# Reading the interface between a minibinder and a Kutzneria deaminase

Let's begin with the starting design, a 94-residue helical minibinder. It was modelled against a nucleic acid/nucleotide deaminase from a Kutzneria polymorphic toxin system, or possibly one domain of that protein.

Target: MSTSEPSRPPWARDAVWAAEVGKEIDPATTDPRTHVTTGIVFDDDGFRFDELVISGEHSEWFVKADAYLREHLTSPAVRKPRLTAVPVASHVEVQLAMLMREFNIKHLTVVINHDSICSGFLSCPRAVAAILPRGSALTVWTRGAGLPSVLEGRRR

Starting binder: PRASREELRELAEKVVGYFMFAVSLMLYIEEIEDEEAERIFLENLEELKRELWDYVERNAGRMSEEELYEALMRIAKARFEEVLAEVREEKRRR

A model of the two together, with the target as the first chain:
């Protein structure tokens, strides 16, 4: 599919489309022991990735994101935190950001089965911004949202 | 069930670690100069540790581990918002 306009495809702003896509994945459980966020990923041509992206610390993308964030957050100006893992690196959004960076992908859209993006001081948006270069972005549809969240890169 | 003192220390250290990570990430993304970043980081970290430990000392034996964790996280989140405001002011001066 070819588009004559820059930026994301038209369906990336269509809440009806996002809701229909979201029906293919189970709602995220509220039980912390079994909470698993799943994402269905689309490129700018509307083609769906074959694989779902699933939250968790055993994903290769978690391992890569965790390592990358640790390397880039160890400024000599601040003390290194004592963490076994970077908390947000296991999240679908952050895993996708790492995948996008590795393959130099400018934009993807993901529909997740969770009703929010983690925010506050343990922030997926900030982690994604640290991973993605400027000019790259991840569009995220949370369950039930009327509008997507666009997580832009701020590296470089 | 009430958490032991050692469990409370572990929780506080975990919350401190999350705070250190969050502030480090923000200072990195916002490209704060090293000298100012160190000052902002260390001053707020010292205050957070004091706030968390004071809270733990007052409430040890009176709360479940989960209740305490949520309270410590709220304290850390509040401190983080103060750090964020400080960073925004620093950028405004530039």
């Amino acid at each position: 599919m070819s588009t004559s306009e820059p930026s994301r495809p038209p369906w990336a702003r269509d809440a009806v489309w996002a809701a229909e896509v979201g029906k293919e994945i189970d709602p995220a459980t509220t039980d912390p022991r079994t909470h698993v966020t799943t994402g269905i990923v689309f490129d700018d041509d509307g083609f769906r990735f074959d694989e779902l992206v699933i939250s968790g610390e055993h994903s290769e993308w978690f391992v890569k994101a965790d390592a990358y964030l640790r390397e880039h957050l160890t400024s000599p100006a601040v003390r290194k935190p004592r963490l076994t893992a970077v908390p947000v690196a296991s999240h679908v959004e952050v895993q996708l950001a790492m995948l996008m960076r590795e393959f130099n992908i400018k934009h993807l859209t993901v529909v997740i089965n969770h009703d929010s993006i983690c925010s506050g001081f343990l922030s997926c948006p900030r982690a994604v911004a640290a991973i993605l270069p400027r000019g790259s972005a991840l569009t995220v549809w949370t369950r039930g949202a009327g509008l997507p969240s666009v997580l832009e890169g701020r590296r470089r | 069930p009430r958490a032991s003192r050692e469990e409370l220390r572990e929780l506080a250290e975990k919350v401190v670690g999350y705070f250190m990570f969050a502030v480090s990430l923000m200072l990195y993304i916002e490209e704060i100069e090293d000298e100012e970043a160190e000052r902002i980081f260390l001053e707020n970290l010292e205050e957070l540790k004091r706030e968390l430990w004071d809270y733990v000392e007052r409430n040890a034996g009176r709360m479940s581990e989960e209740e305490l964790y949520e309270a410590l996280m709220r304290i850390a989140k509040a401190r983080f918002e103060e750090v964020l405001a400080e960073v925004r002011e620093e950028k405004r001066r530039r």

Every structure here, and every gain, loss or lack of change, was computed rather than measured.

The binder's first helix lay along the target, setting F21 against target L73, V86, P87 and V88, and L25 against target L73, R126 and A127. Its second helix touched target A77 and V78, while M73, A76, K77 and F80 of its third gathered around target F121.

Each variant was built on the best design so far and compared with it. Swaps are always in the binder.

## 1. G17F/M20E

G17F/M20E, both in the first helix, outperformed the starting design in silico. Glycine 17 had hardly reached the target, whereas phenylalanine lay against target V78, R82, T84 and V86. Position 20 gave up its packing on target R79 and P81, and the glutamate only grazed the surface.

An aromatic ring filling empty space is a plausible explanation, but the swaps came together and the binder also shifted position. Both were carried forward.

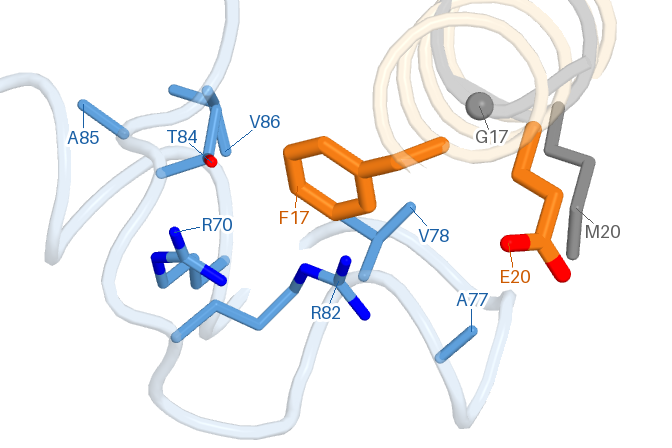
G17F/M20E near target V78, R82, T84 and V86, with old side chains in gray, new ones in orange and target residues in blue. Throughout, dashed lines are the polar contacts of just the one model drawn; a bond that most other predictions lack is treated as absent in the text.

## 2. Y18W/M73L

Y18W/M73L was predicted to diminish binding sharply. In the first helix, tryptophan 18 reached target F121 but lost tyrosine's contact with target T84. In the third, leucine 73 kept target F121 and let go of L122. Binder F17 also came away from target V78, T84 and V86, so perhaps the larger ring displaced its neighbour. The pair was dropped.

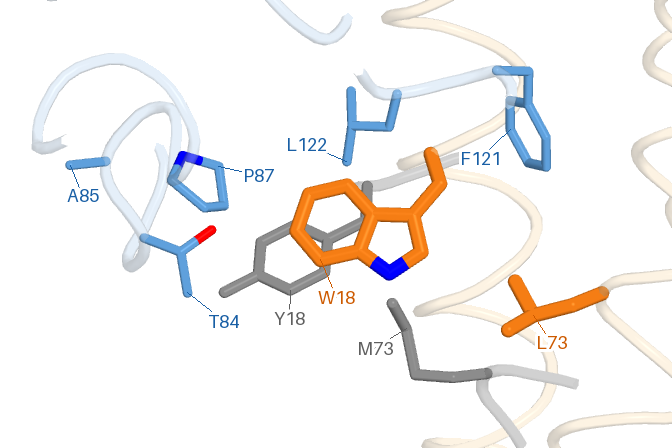
Y18W/M73L with target T84, P87, F121 and L122.

## 3. S24K/I29T

Further along the first helix, S24K/I29T was expected to help. Lysine 24 rested on target L73, as serine had. Threonine 29 gave up isoleucine's packing on target A129 and A130, stayed against R126, and made a backbone hydrogen bond with R154.

Meanwhile, binder E20 settled onto target T74 and V78 and hydrogen-bonded to the backbone of S75, although binder F17 and F21 lost some packing. The new polar contacts may have outweighed those losses. This became the best design so far.

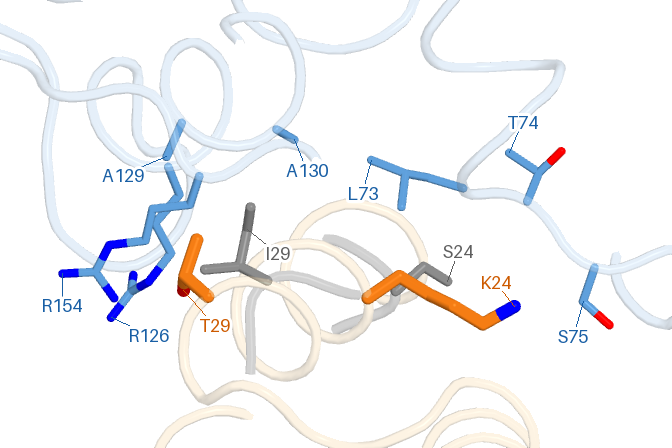
S24K/I29T with target L73, R126, A129, A130 and R154.

## 4. K14Y/M73S

With K14Y/M73S, the design underperformed badly in silico. Tyrosine 14, in the first helix, kept lysine's contact with target T84 and added P81. Serine 73, however, no longer held target F121. Replacing a long nonpolar side chain with a short polar one probably cost useful packing, though the tyrosine may share the blame.

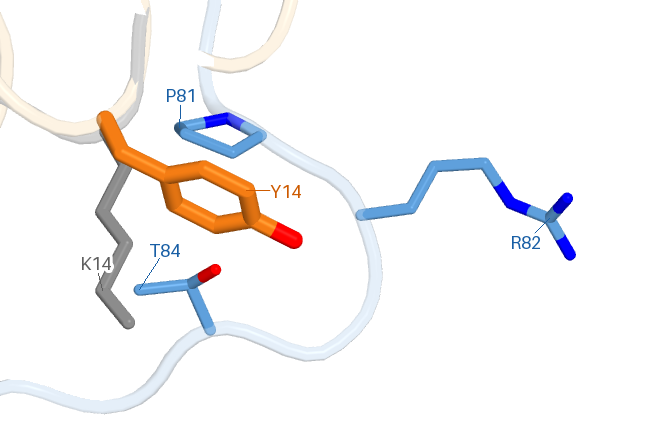
K14Y beside target P81, R82 and T84.

## 5. E20M/F21L

The prediction for E20M/F21L was diminished binding. Methionine 20 covered the same target residues as glutamate but lost the hydrogen bond to S75. Binder F21 had spanned target L69, V86, P87 and V88, and leucine reached only V86. Either the missing bond or the poorly filled hydrophobic patch could account for the decline.

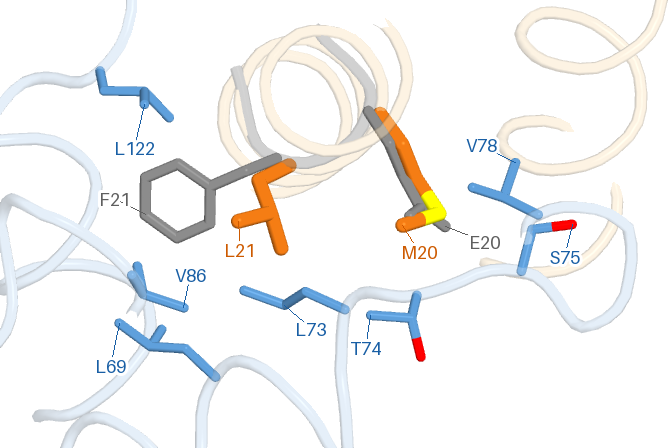
E20M/F21L with target L69, T74, S75, V78 and V86.

## 6. L25W/Y28S

L25W/Y28S was expected to hurt a great deal. Tryptophan 25 actually touched more of the target than leucine, adding L69, V86, V88, L122 and A130, but binder F21 lost target L69 and P87. Serine 28 surrendered tyrosine's packing on target A130, R155 and R156, along with its hydrogen bond to the R156 backbone.

Notice that extra contact at one position can cost another: the tryptophan may have crowded F21 just as the end of the first helix lost its grip.

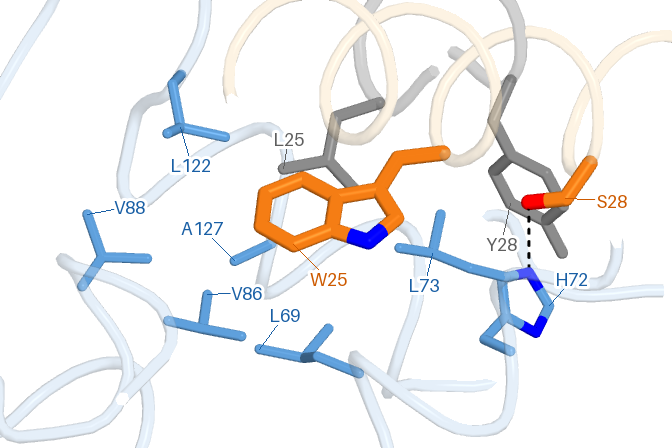
L25W/Y28S with target L69, L73, V86, V88, L122 and A127.

## 7. K24R/L25F

K24R/L25F underperformed in silico. Arginine 24 kept the positive charge but only brushed target L73, where lysine had packed. Phenylalanine 25 retained leucine's partners and added target L69, while binder E20 slipped off target T74. The bulkier pair may have seated less comfortably around target L73.

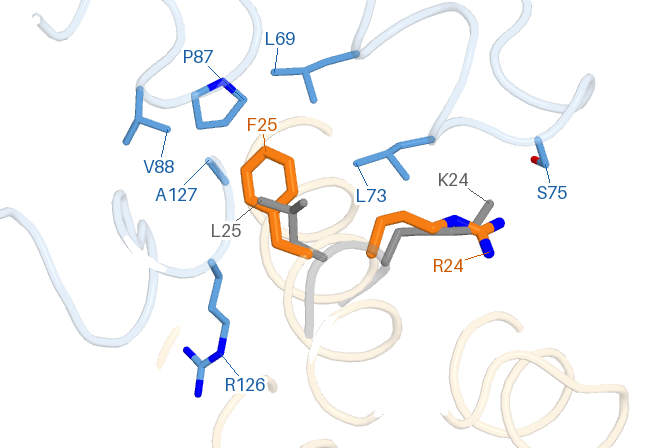
K24R/L25F with target L69, L73, S75, R126 and A127.

## 8. M26L/F41Y

Binding was predicted to diminish with M26L/F41Y. Leucine 26, in the first helix, leaned on target R126 just as methionine had. In the second helix, tyrosine 41 traded packing on target S75 and V78 for a hydrogen bond to S75, and binder E38 lost its own bond to that serine. The hydroxyl may simply have replaced an existing hydrogen bond at the price of nonpolar contact.

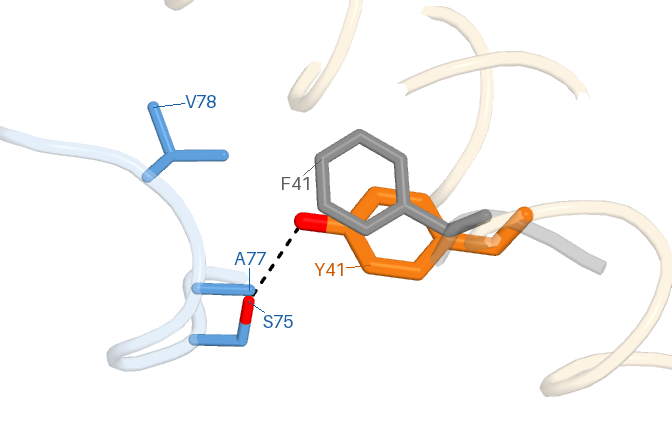
F41Y beside target S75, A77 and V78.

## 9. E20Q/L25M

E20Q/L25M was expected to make little difference. Glutamine 20 preserved the hydrogen bond to the backbone of target S75, suggesting that a polar group mattered more there than a negative charge. Flexible methionine 25 kept target L73, R126 and A127 and added L122. With no clear gain, E20 and L25 stayed.

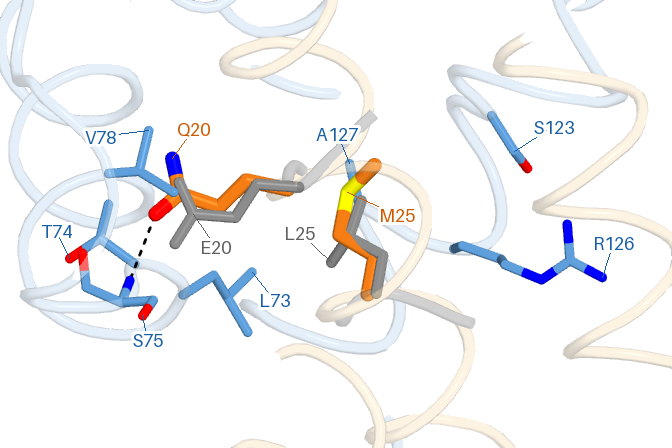
E20Q/L25M with target L73, T74, S75, R126 and A127.

## 10. L25V/I32F

A large drop in binding was predicted for L25V/I32F. Valine 25 still met target L73 and R126 but fell short of A127. In the loop after the first helix, isoleucine 32 had only skimmed target R156, and phenylalanine found no lasting partner. Valine is shorter than leucine and less suited to helices, which may explain part of the drop.

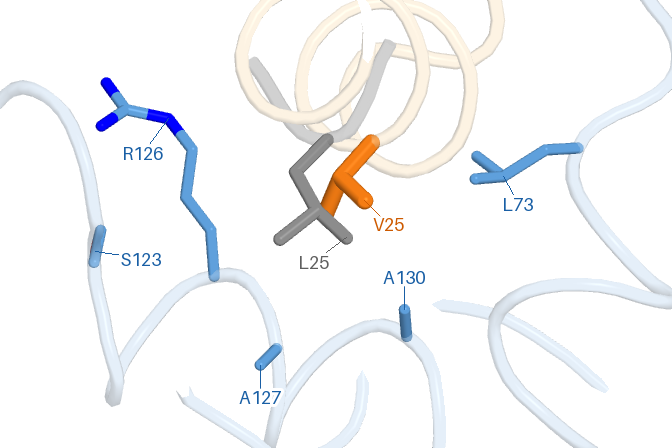
L25V with target L73, R126, A127 and A130.

## 11. E13K/K24Y

E13K/K24Y was expected to hurt. Glutamate 13, in the first helix, had been marginally in touch with target R79, and lysine made no stable contact. Tyrosine 24 spread from target L73 onto T74 and S75, while binder E20 and E38 both lost their hydrogen bonds to that serine. The ring may have intruded on their space, and a new positive charge near an arginine could also have been unfavorable.

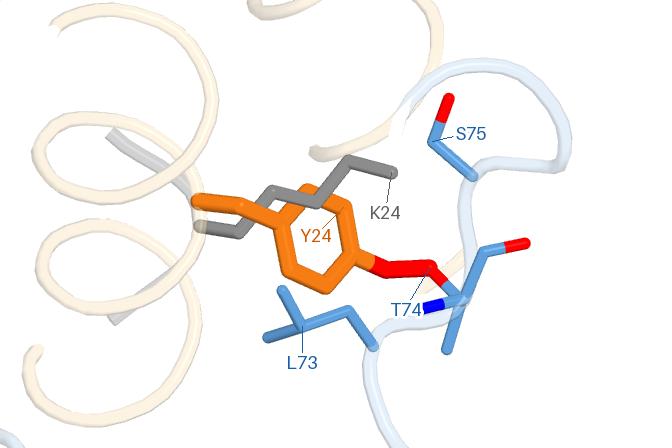
K24Y beside target L73, T74 and S75.

## 12. A22T/M73F

In silico, A22T/M73F underperformed by a wide margin. Threonine 22, in the first helix, kept alanine's contact with target F121 and added R126. Phenylalanine 73 met target F121, as methionine had. Yet the binder moved, and its F17 lost target T84 and V86. Added bulk around target F121 may have pushed the first helix out of place.

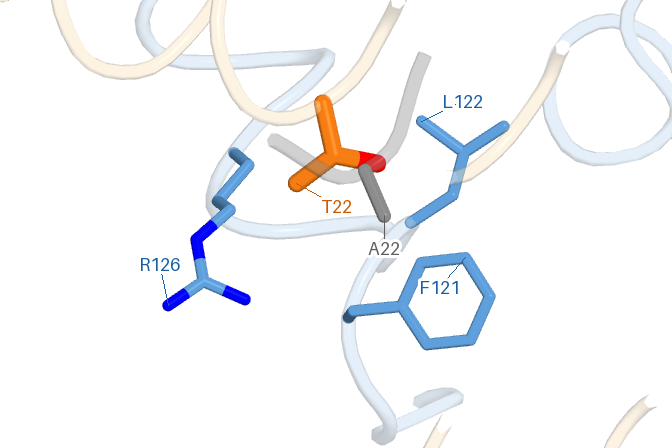
A22T with target F121, L122 and R126.

## 13. E13Q/F19M

E13Q/F19M was predicted to diminish binding. Position 13 remained peripheral, grazing target P81 instead of R79. Methionine 19, also in the first helix, packed on target F121, which phenylalanine had scarcely reached. Elsewhere, binder E20 lost target T74 and binder E38 lost its bond to target S75. The contacts at the swapped positions offered no clear explanation.

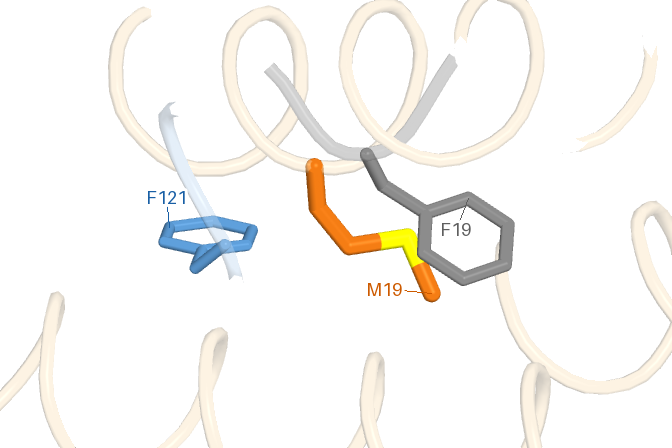
F19M beside target F121.

## 14. E10W/I32M

Predicted binding was essentially unchanged by E10W/I32M. Early in the first helix, tryptophan 10 exchanged a salt bridge with target R82 for packing on target L83. Methionine 32 made no lasting contact, while binder E33 gained a salt bridge to target R156 and binder E20 lost its bond to target S75. Gains and losses may have cancelled, and neither swap was kept.

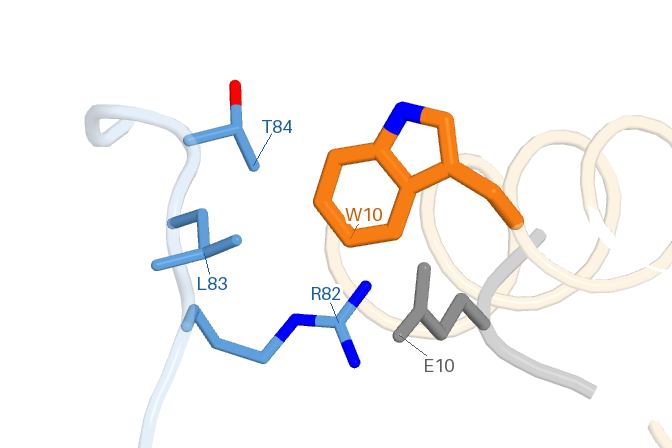
E10W with target R82, L83 and T84.

## 15. F19Q/F21Y

F19Q/F21Y was expected to hurt severely. Glutamine 19 came to rest on target F121. Tyrosine 21 kept target V86 but left L69, P87 and V88 for L73 and L122. The binder shifted, and its F17 lost target T84 and V86. A hydroxyl is costly to bury without a partner, so that hydrophobic patch may have turned the tyrosine away.

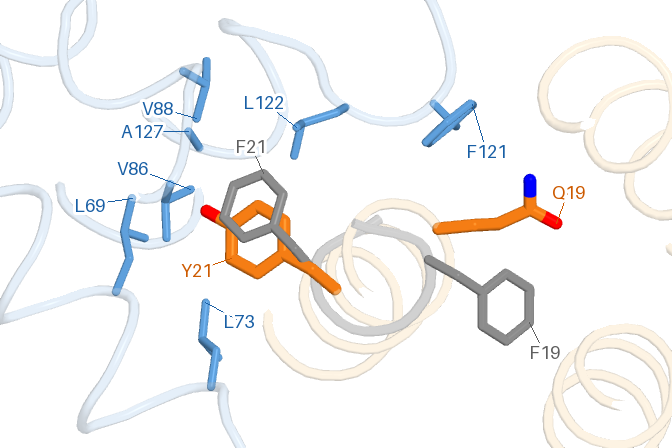
F19Q/F21Y with target L69, L73, V86, V88, F121 and L122.

## What this target wants from a binder

The best design overall came from variant 3 and carried G17F/M20E/S24K/I29T. It far outperformed the starting design in silico, and its interface was predicted with confidence.

Final binder: PRASREELRELAEKVVFYFEFAVKLMLYTEEIEDEEAERIFLENLEELKRELWDYVERNAGRMSEEELYEALMRIAKARFEEVLAEVREEKRRR

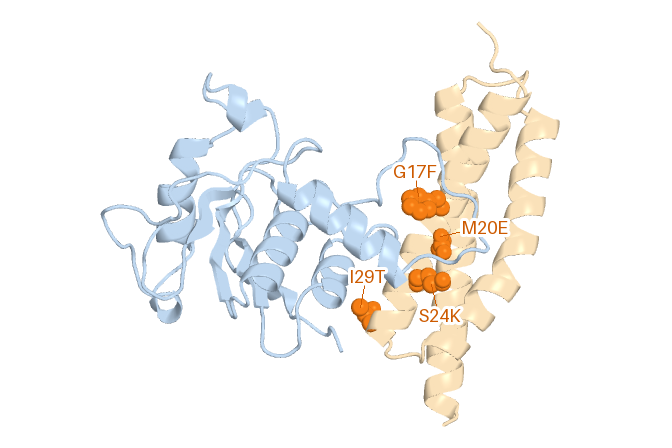
The final complex, with the target in pale blue, the binder in pale orange and the side chains that differ from the start as orange spheres.

Since swaps always came in pairs, the lessons for single positions are inferences. The predictions favor a nonpolar core along the binder's first helix: phenylalanine at 17 against target P81, T84 and V86, phenylalanine at 21 against target L69 and V86 through V88, and leucine or methionine at 25 against target L73, R126 and A127. They also favor binder Y18 on target P87 and L122, and binder F41 on target V78. Around target F121, they favor a small residue at binder position 22 and methionine at 73, since every variant replacing that methionine fared far worse.

At the edges, the predictions favor glutamate or glutamine at binder position 20 to bond with target S75, lysine at 24 over target L73, and Y28 and T29 to engage the target's arginine-rich tail. Binder positions 10 and 32 appeared more forgiving.

What they discourage is aromatic bulk or a shorter side chain at 25, larger residues at 24, leucine or tyrosine at 21, and stripping away the ring at 28. Above all, they disfavor new contacts that come at the expense of those their neighbours already make.